# Reading a minibinder's interface with a Motilimonas gp16 family protein

The target was a gp16 family protein from Motilimonas, possibly a single domain of it. The site lay mainly along a helical stretch near its N-terminus, where basic side chains sat among nonpolar ones. The binder was a three-helix miniprotein of 64 residues.

Target sequence: MTTAHRKSLITRIHIAKAQLKLDDDIYQAILASATKGKTSCSTMSLPELMAVMAAFEQRGFKTQKPTRKPANKTKAVRAPELAKINAIWRTMHQQGFVRDGSERALTAYSKRITGIAQLTWLQSNQASRVLESLKKWHTREMVKQLGEQPKNSQGKTPSYATICDIFQQAQGEQP

Starting binder: SEAEEINESLLDLFIEARDNEDVEYAEIVLEALRTSVRDYEDDAFNNAIESSEEWLAEMARLAQ

Nothing here was made or tested in a lab, so all structures and binding effects are predictions. Changes refer to the binder, and each design was built from and compared with the best so far, called the working design.

## 1. I6L, L10F and E16D

In the binder's first helix, Ile6 touched target Lys7 and Ile10, Leu10 lay against target Thr11 and Ile15, and Glu16 paired with target Arg68. The variant outperformed the start in silico and became the working design.

Phe10 kept the old contacts and added target His14, so its larger ring may have covered that surface better. Leu6 retained only target Ile10, and Asp16 had no steady partner. The binder shifted, with its Asp22 and Tyr25 taking up target Arg68.

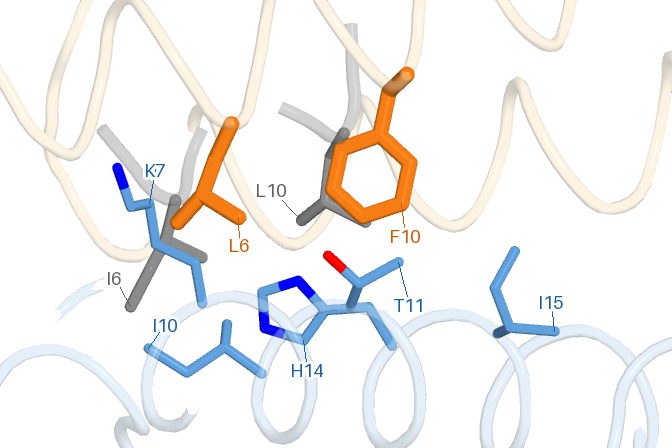
L10F and I6L beside target Lys7, Ile10, Thr11, His14 and Ile15, with old side chains gray, new ones orange and target residues blue. In every panel, a dashed line is a polar contact in that particular model; the text counts only contacts that most of the models share.

## 2. D22V and S36T

Binder Asp22, in a loop, formed a salt bridge with target Arg68, while Ser36 in the second helix grazed target His14. Computed binding went down sharply, and no reliable pose emerged. Valine cannot form that bridge, and branched threonine may have fitted poorly beside the histidine.

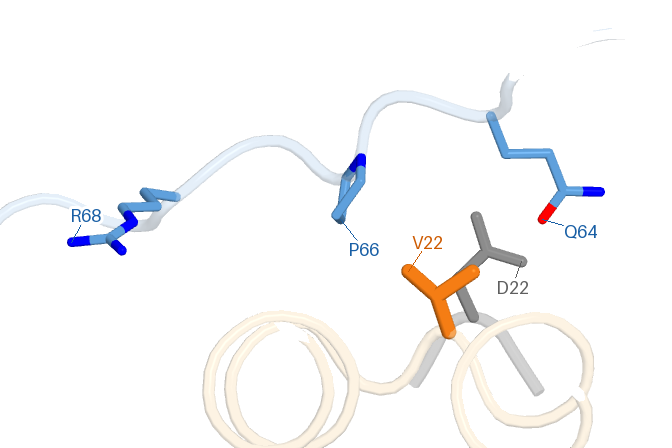
D22V with target Gln64, Pro66 and Arg68.

## 3. F10Q, N20M and D39T

Binder Phe10 covered target Thr11, His14 and Ile15, and Asn20 brushed target Pro70 and Ala71. Asp39, in the second helix, hydrogen-bonded to target His14, touched Ser40 and made a backbone hydrogen bond with Ser42.

These changes were predicted to diminish binding greatly, leaving the binder's placement uncertain. Losing either the aromatic ring or the carboxylate near target His14 could explain it.

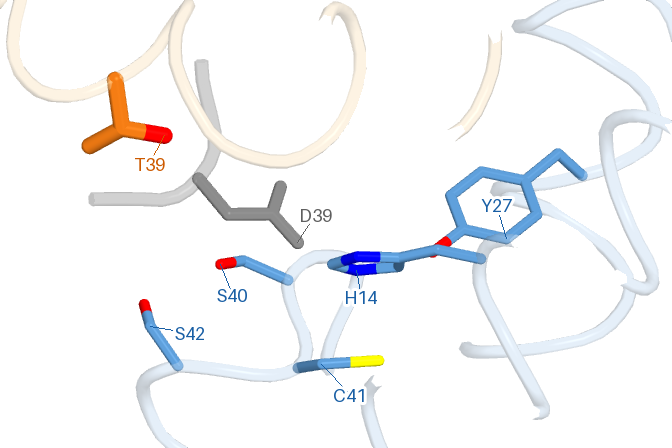
D39T with target His14, Tyr27, Ser40, Cys41 and Ser42.

## 4. Y40H and E54A

Binder Tyr40 rested on target Ser42, whereas Glu54 in the third helix had no steady contact. The design underperformed badly in silico and lacked a dependable pose. The smaller histidine may have packed less well, although alanine could also have affected the binder's own fold.

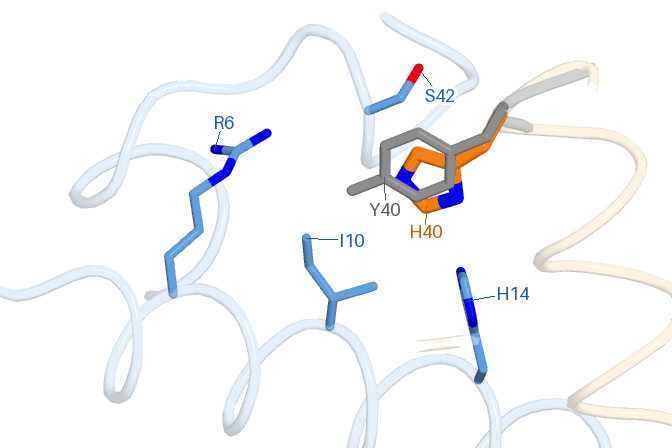
Y40H with target Arg6, Ile10, His14 and Ser42.

## 5. S9E and D39E

Ser9, in the binder's first helix, had no steady partner, and Asp39 engaged target His14, Ser40 and Ser42. The pair was predicted to boost binding greatly, making this the working design.

Glu9 formed a salt bridge with target Lys7. Glu39 hydrogen-bonded to target His14, Tyr27 and the Cys41 backbone, with further backbone bonds to target Ser40 and Ser42. Its extra methylene probably let the carboxylate reach partners beyond aspartate's range. As the pose shifted, binder Ser36 gained a hydrogen bond to target His14, while Asp22 and Tyr25 let go of target Arg68.

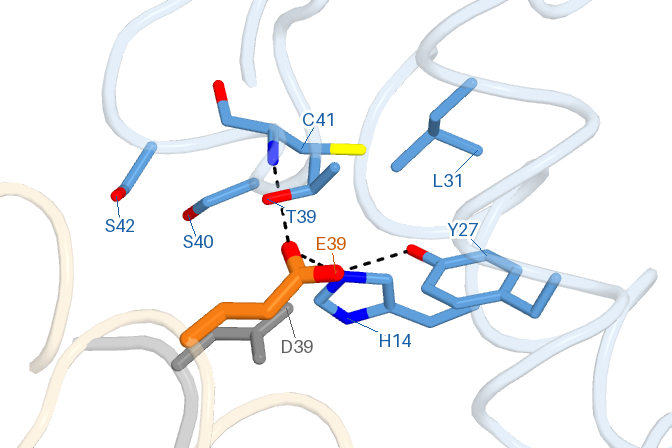
D39E with target His14, Tyr27, Ser40, Cys41 and Ser42.

## 6. E2R and D43V

Near the binder's N-terminus, Glu2 made a salt bridge with target Arg6, while loop residue Asp43 skimmed target Thr157. Computed binding fell steeply, with no trustworthy pose. Arginine facing arginine would turn attraction into repulsion, though valine may also have disturbed the loop.

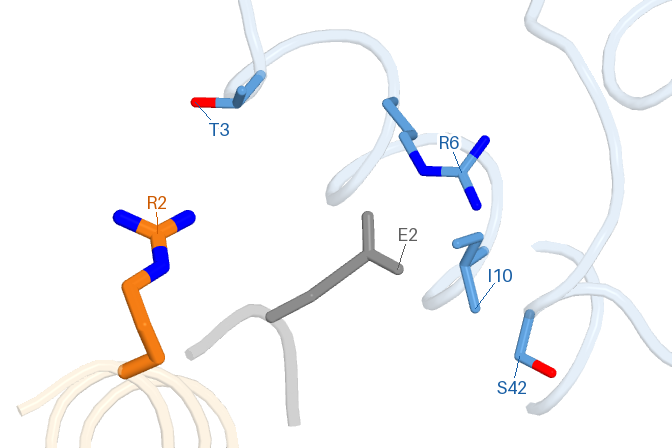
E2R with target Thr3, Arg6, Ile10 and Ser42.

## 7. E9R, F10L and D22E

Binder Glu9 paired with target Lys7, Phe10 lay over target Thr11, His14 and Ile15, and Asp22 had no steady contact. This combination heavily underperformed the working design in silico and could not be placed reliably. Arg9 presumably brought positive charge near target Lys7, while Leu10 gave up the ring's breadth.

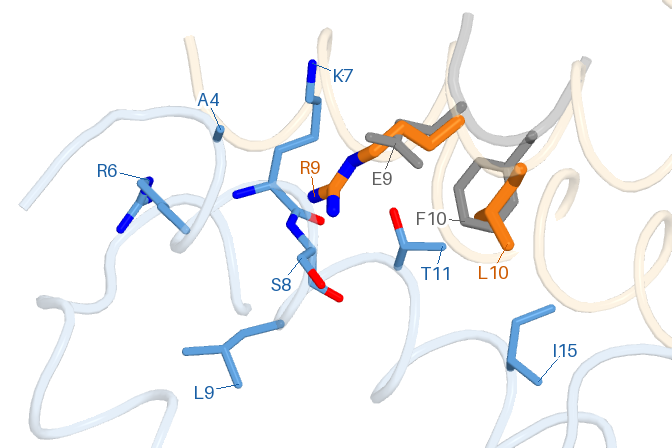
E9R and F10L with target Arg6, Lys7, Thr11 and Ile15.

## 8. L6I, R38K and A48L

Binder Leu6 touched target Ile10 and Thr11. Arg38 bridged to target Asp24 despite the nearby positive charge of target Lys17, and Ala48 had no steady contact. Computed binding went down.

Ile6 traded target Thr11 for Lys7, Lys38 kept the bridge, and Leu48 found no partner. The pose moved, costing the hydrogen bonds from binder Ser36 to target His14 and from binder Glu39 to target Ser40. That loss may have outweighed new polar contacts with target Lys7 and Lys17.

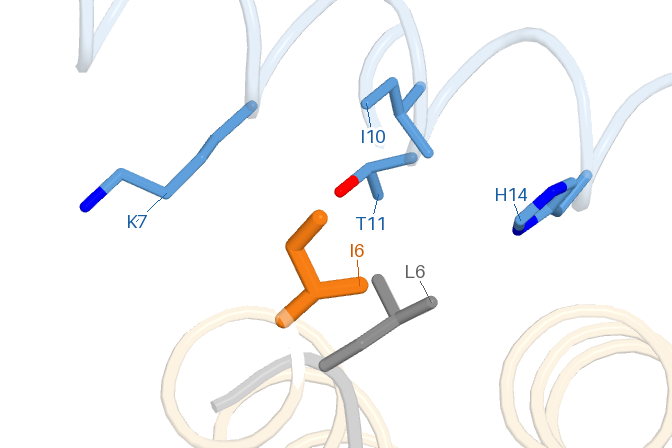
L6I with target Lys7, Ile10, Thr11 and His14.

## 9. N7Y and S36Q

Binder Asn7 had no lasting contact, and Ser36 hydrogen-bonded to target His14. A large drop in binding was predicted, and the pose was unresolved. Glutamine may have been too long for serine's place, though the bulky tyrosine could also have been responsible.

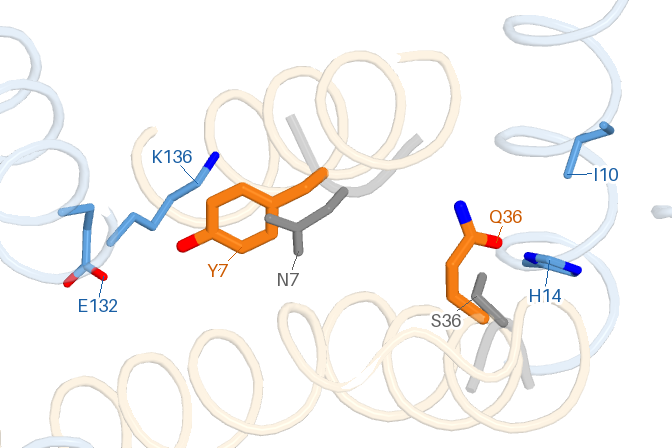
S36Q and N7Y with target Ile10, His14, Glu132 and Lys136.

## 10. S36Y and E50A

Binder Ser36 supplied a hydrogen bond to target His14, while Glu50 in the third helix only brushed target Tyr160. In silico, the design underperformed by a wide margin.

Tyr36 leaned on target His14 without the hydrogen bond, and Ala50 grazed target Ser159. The binder moved, separating its Phe10 from target Ile15 and its Glu31 from target Lys17. The large ring had plausibly pushed the interface out of alignment.

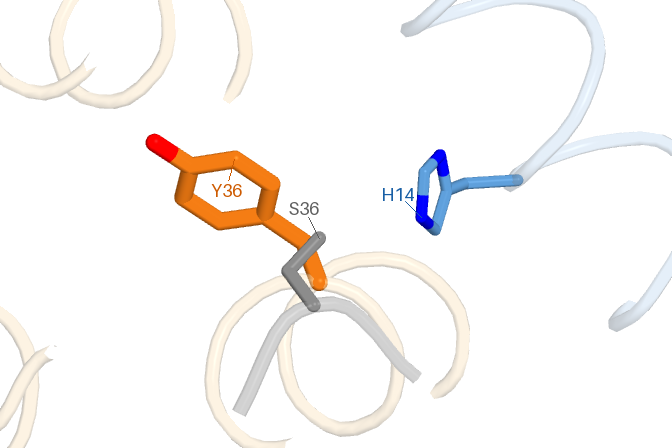
S36Y with target His14.

## 11. E2S, F10I and E50L

Binder Glu2 paired with target Arg6, Phe10 spanned target Thr11, His14 and Ile15, and Glu50 lightly touched target Tyr160. Computed binding dropped far below that of the working design, without a convincing pose. The changes removed both a charge partner and a broad aromatic face, and either might have mattered.

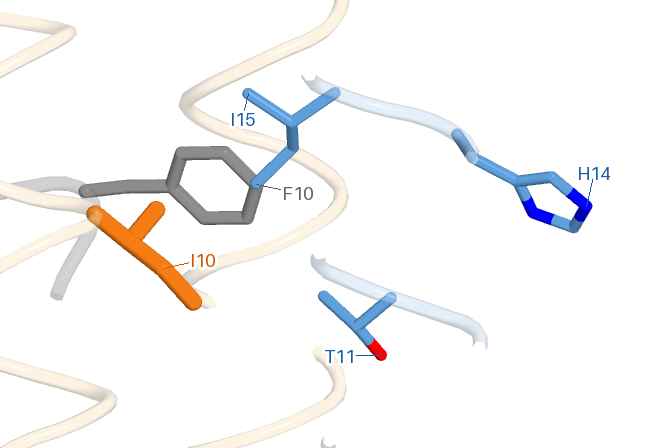
F10I with target Thr11, His14 and Ile15.

## 12. E9W and E39S

Binder Glu9 bridged to target Lys7, and Glu39 tied together target His14, Tyr27 and the Ser40 to Ser42 stretch. The changes were predicted to diminish binding severely, and no dependable placement was found. Serine was probably too short to span that network, while tryptophan added bulk and removed a charge.

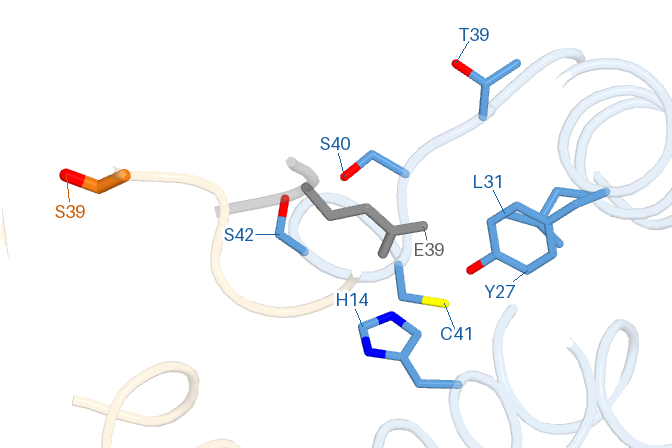
E39S with target His14, Tyr27, Ser40, Cys41 and Ser42.

## 13. N46S and E50S

In the binder's third helix, Asn46 and Glu50 made only glancing contact with target Thr157 and Tyr160, respectively. Computed binding was essentially unchanged, and the working design stayed.

Neither serine held a steady contact, and binder Leu6 exchanged target Thr11 for Lys7. This edge of the binder apparently contributed little.

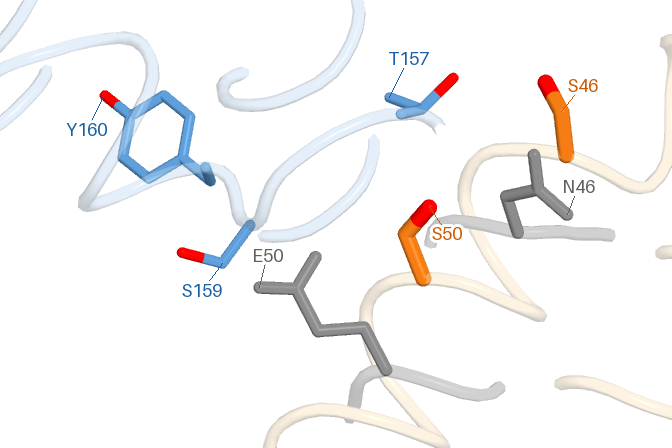
E50S and N46S with target Thr157, Ser159 and Tyr160.

## 14. D19H and E31V

Binder Asp19 grazed target Ser124, while Glu31 in the second helix bridged to target Lys17 and touched Ala18. The variant underperformed markedly in silico.

His19 found no steady partner, and Val31 kept target Ala18 but lost the bridge. In the shifted pose, binder Ser36 also lost its bond to target His14, and Ile28 left target Ile15. The missing charge pair may have helped position the second helix.

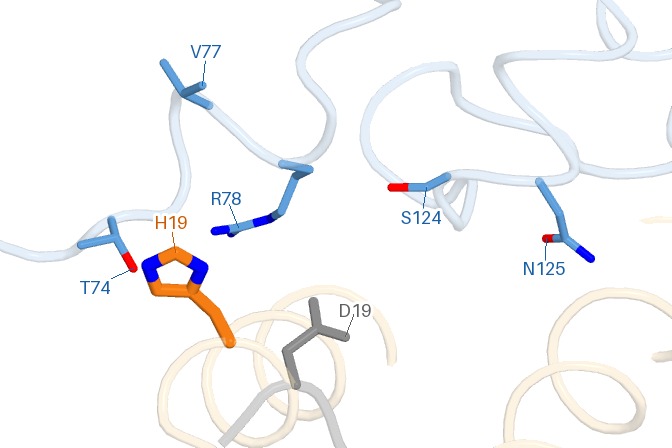
D19H with target Thr74, Val77, Arg78, Ser124 and Asn125.

## 15. R18L and Y25V

Both old binder residues were peripheral, Arg18 brushing target Ser124 and Tyr25 skimming target Ile15 and Pro66. Computed binding went down substantially.

Val25 settled against target Ile15, and Leu18 had no steady contact. The pose changed, parting binder Ile28 from target Ile15 and binder Glu31 from target Lys17. The old side chains' faint contacts do not explain so large an effect.

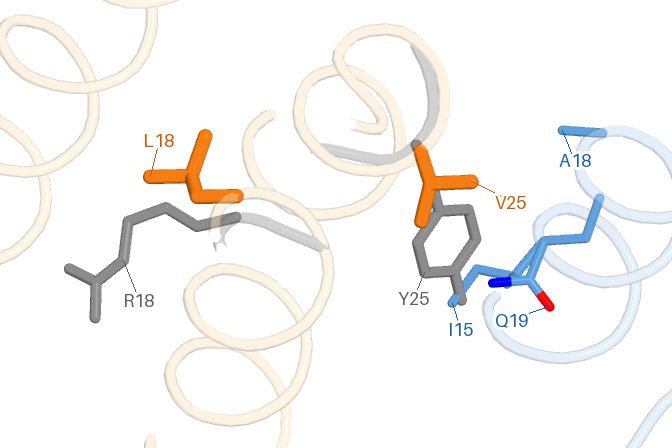
Y25V and R18L with target Ile15, Ala18 and Gln19.

## 16. L6A, Y25M and E39K

Binder Leu6 sat against target Ile10 and Thr11, Tyr25 grazed target Ile15 and Pro66, and Glu39 held the network around target His14 and Tyr27. Binding was predicted to diminish drastically, with no credible pose. Lysine cannot accept hydrogen bonds as a carboxylate does, and alanine probably left the nonpolar patch less covered.

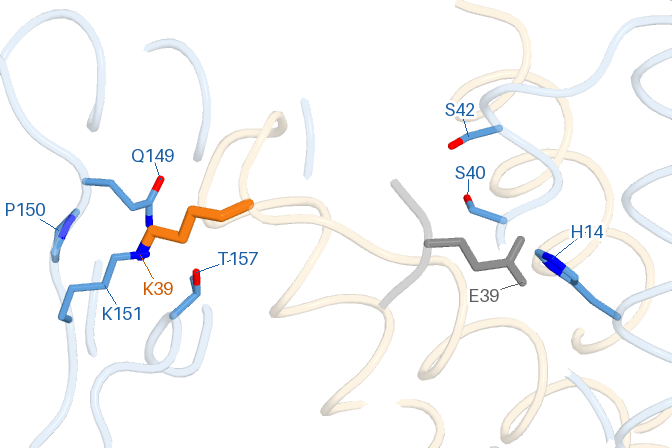
E39K with target His14, Ser40, Ser42 and Lys151.

## 17. L6Q, E39P and E50R

Binder Leu6 contacted target Ile10 and Thr11, Glu39 bonded to target His14, Tyr27 and nearby backbone, and Glu50 brushed target Tyr160. The design fell far short in silico, and its placement was uncertain. Proline lacks both a carboxylate and a backbone NH and may have distorted the helix, while glutamine put a polar group by a nonpolar patch.

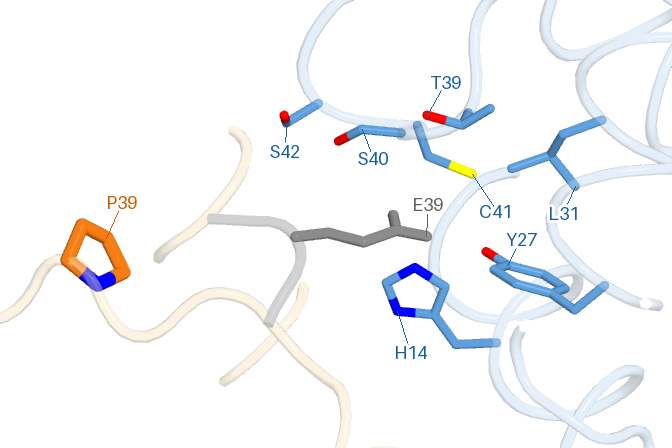
E39P with target His14, Tyr27, Ser40, Cys41 and Ser42.

## 18. E31R and D43H

Binder Glu31 paired with target Lys17 and touched Ala18, and Asp43 lightly met target Thr157. Computed binding declined.

Arg31 retained target Ala18 but lost the bridge and came close to target Lys21, while His43 had no steady partner. Repulsion may have driven the accompanying shift, which broke the hydrogen bonds from binder Ser36 to target His14 and from binder Glu39 to target Ser40.

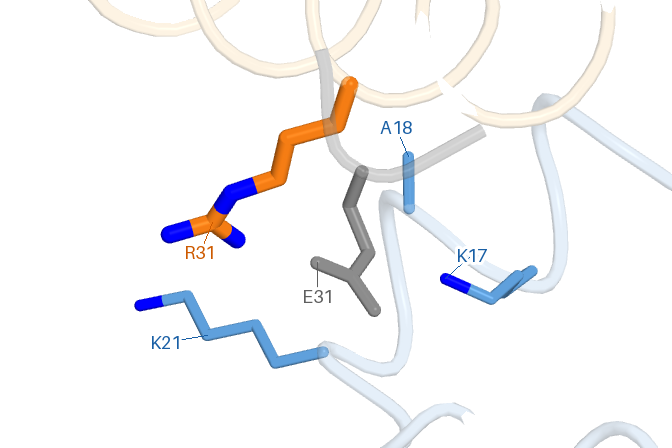
E31R with target Lys17, Ala18 and Lys21.

## 19. E9A and L11A

Binder Glu9 formed a salt bridge with target Lys7, and Leu11 just reached target Glu132. The variant performed about level with the working design in silico and was not carried forward.

Ala9 grazed target Thr11, Ala11 had no steady contact, and binder Ile15 gained contact with target Ser128. The bridge thus looked dispensable, suggesting that D39E had supplied much of the predicted gain in design 5.

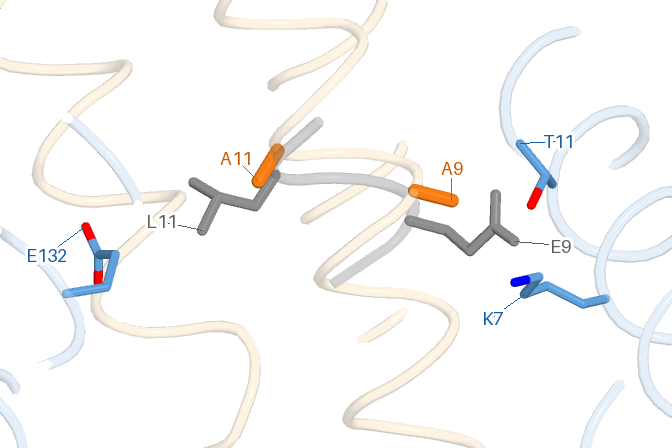
E9A and L11A with target Lys7, Thr11 and Glu132.

## What this target wants

Design 5 was the best overall, carrying I6L, S9E, L10F, E16D and D39E. It far outperformed the start in silico, with a confidently modelled interface.

Final binder: SEAEELNEEFLDLFIDARDNEDVEYAEIVLEALRTSVREYEDDAFNNAIESSEEWLAEMARLAQ

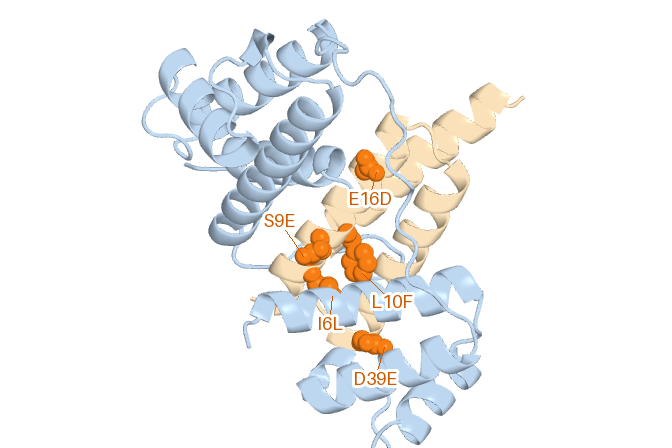
The final complex, with the target pale blue, the binder pale orange and side chains that differ from the start as orange spheres.

The predictions favored a binder organized around target His14, though changes always came in groups, so individual roles remain inferences. Binder Glu39 offered a long acidic side chain that also reached target Tyr27 and the Cys41 backbone. Small, polar Ser36 and aromatic Phe10 met the same histidine. Binder Leu6, Ile28 and Ala32 supplied nonpolar packing along target Ile10, Ile15 and Ala18, supported by Thr35 against target Tyr27 and Tyr40 against target Ser42.

Around that center, the predictions favored complementary charge: binder Glu2 opposite target Arg6, Glu31 opposite target Lys17, and Arg38 opposite target Asp24. Binder positions 9 and 11 tolerated alanine, and 46 and 50 tolerated serine. The features to avoid, judging by the designs that underperformed in silico, were positive charge at binder positions 2, 9, 31 or 39, a short side chain or proline at 39, anything larger than serine at 36, and loss of the ring at 10.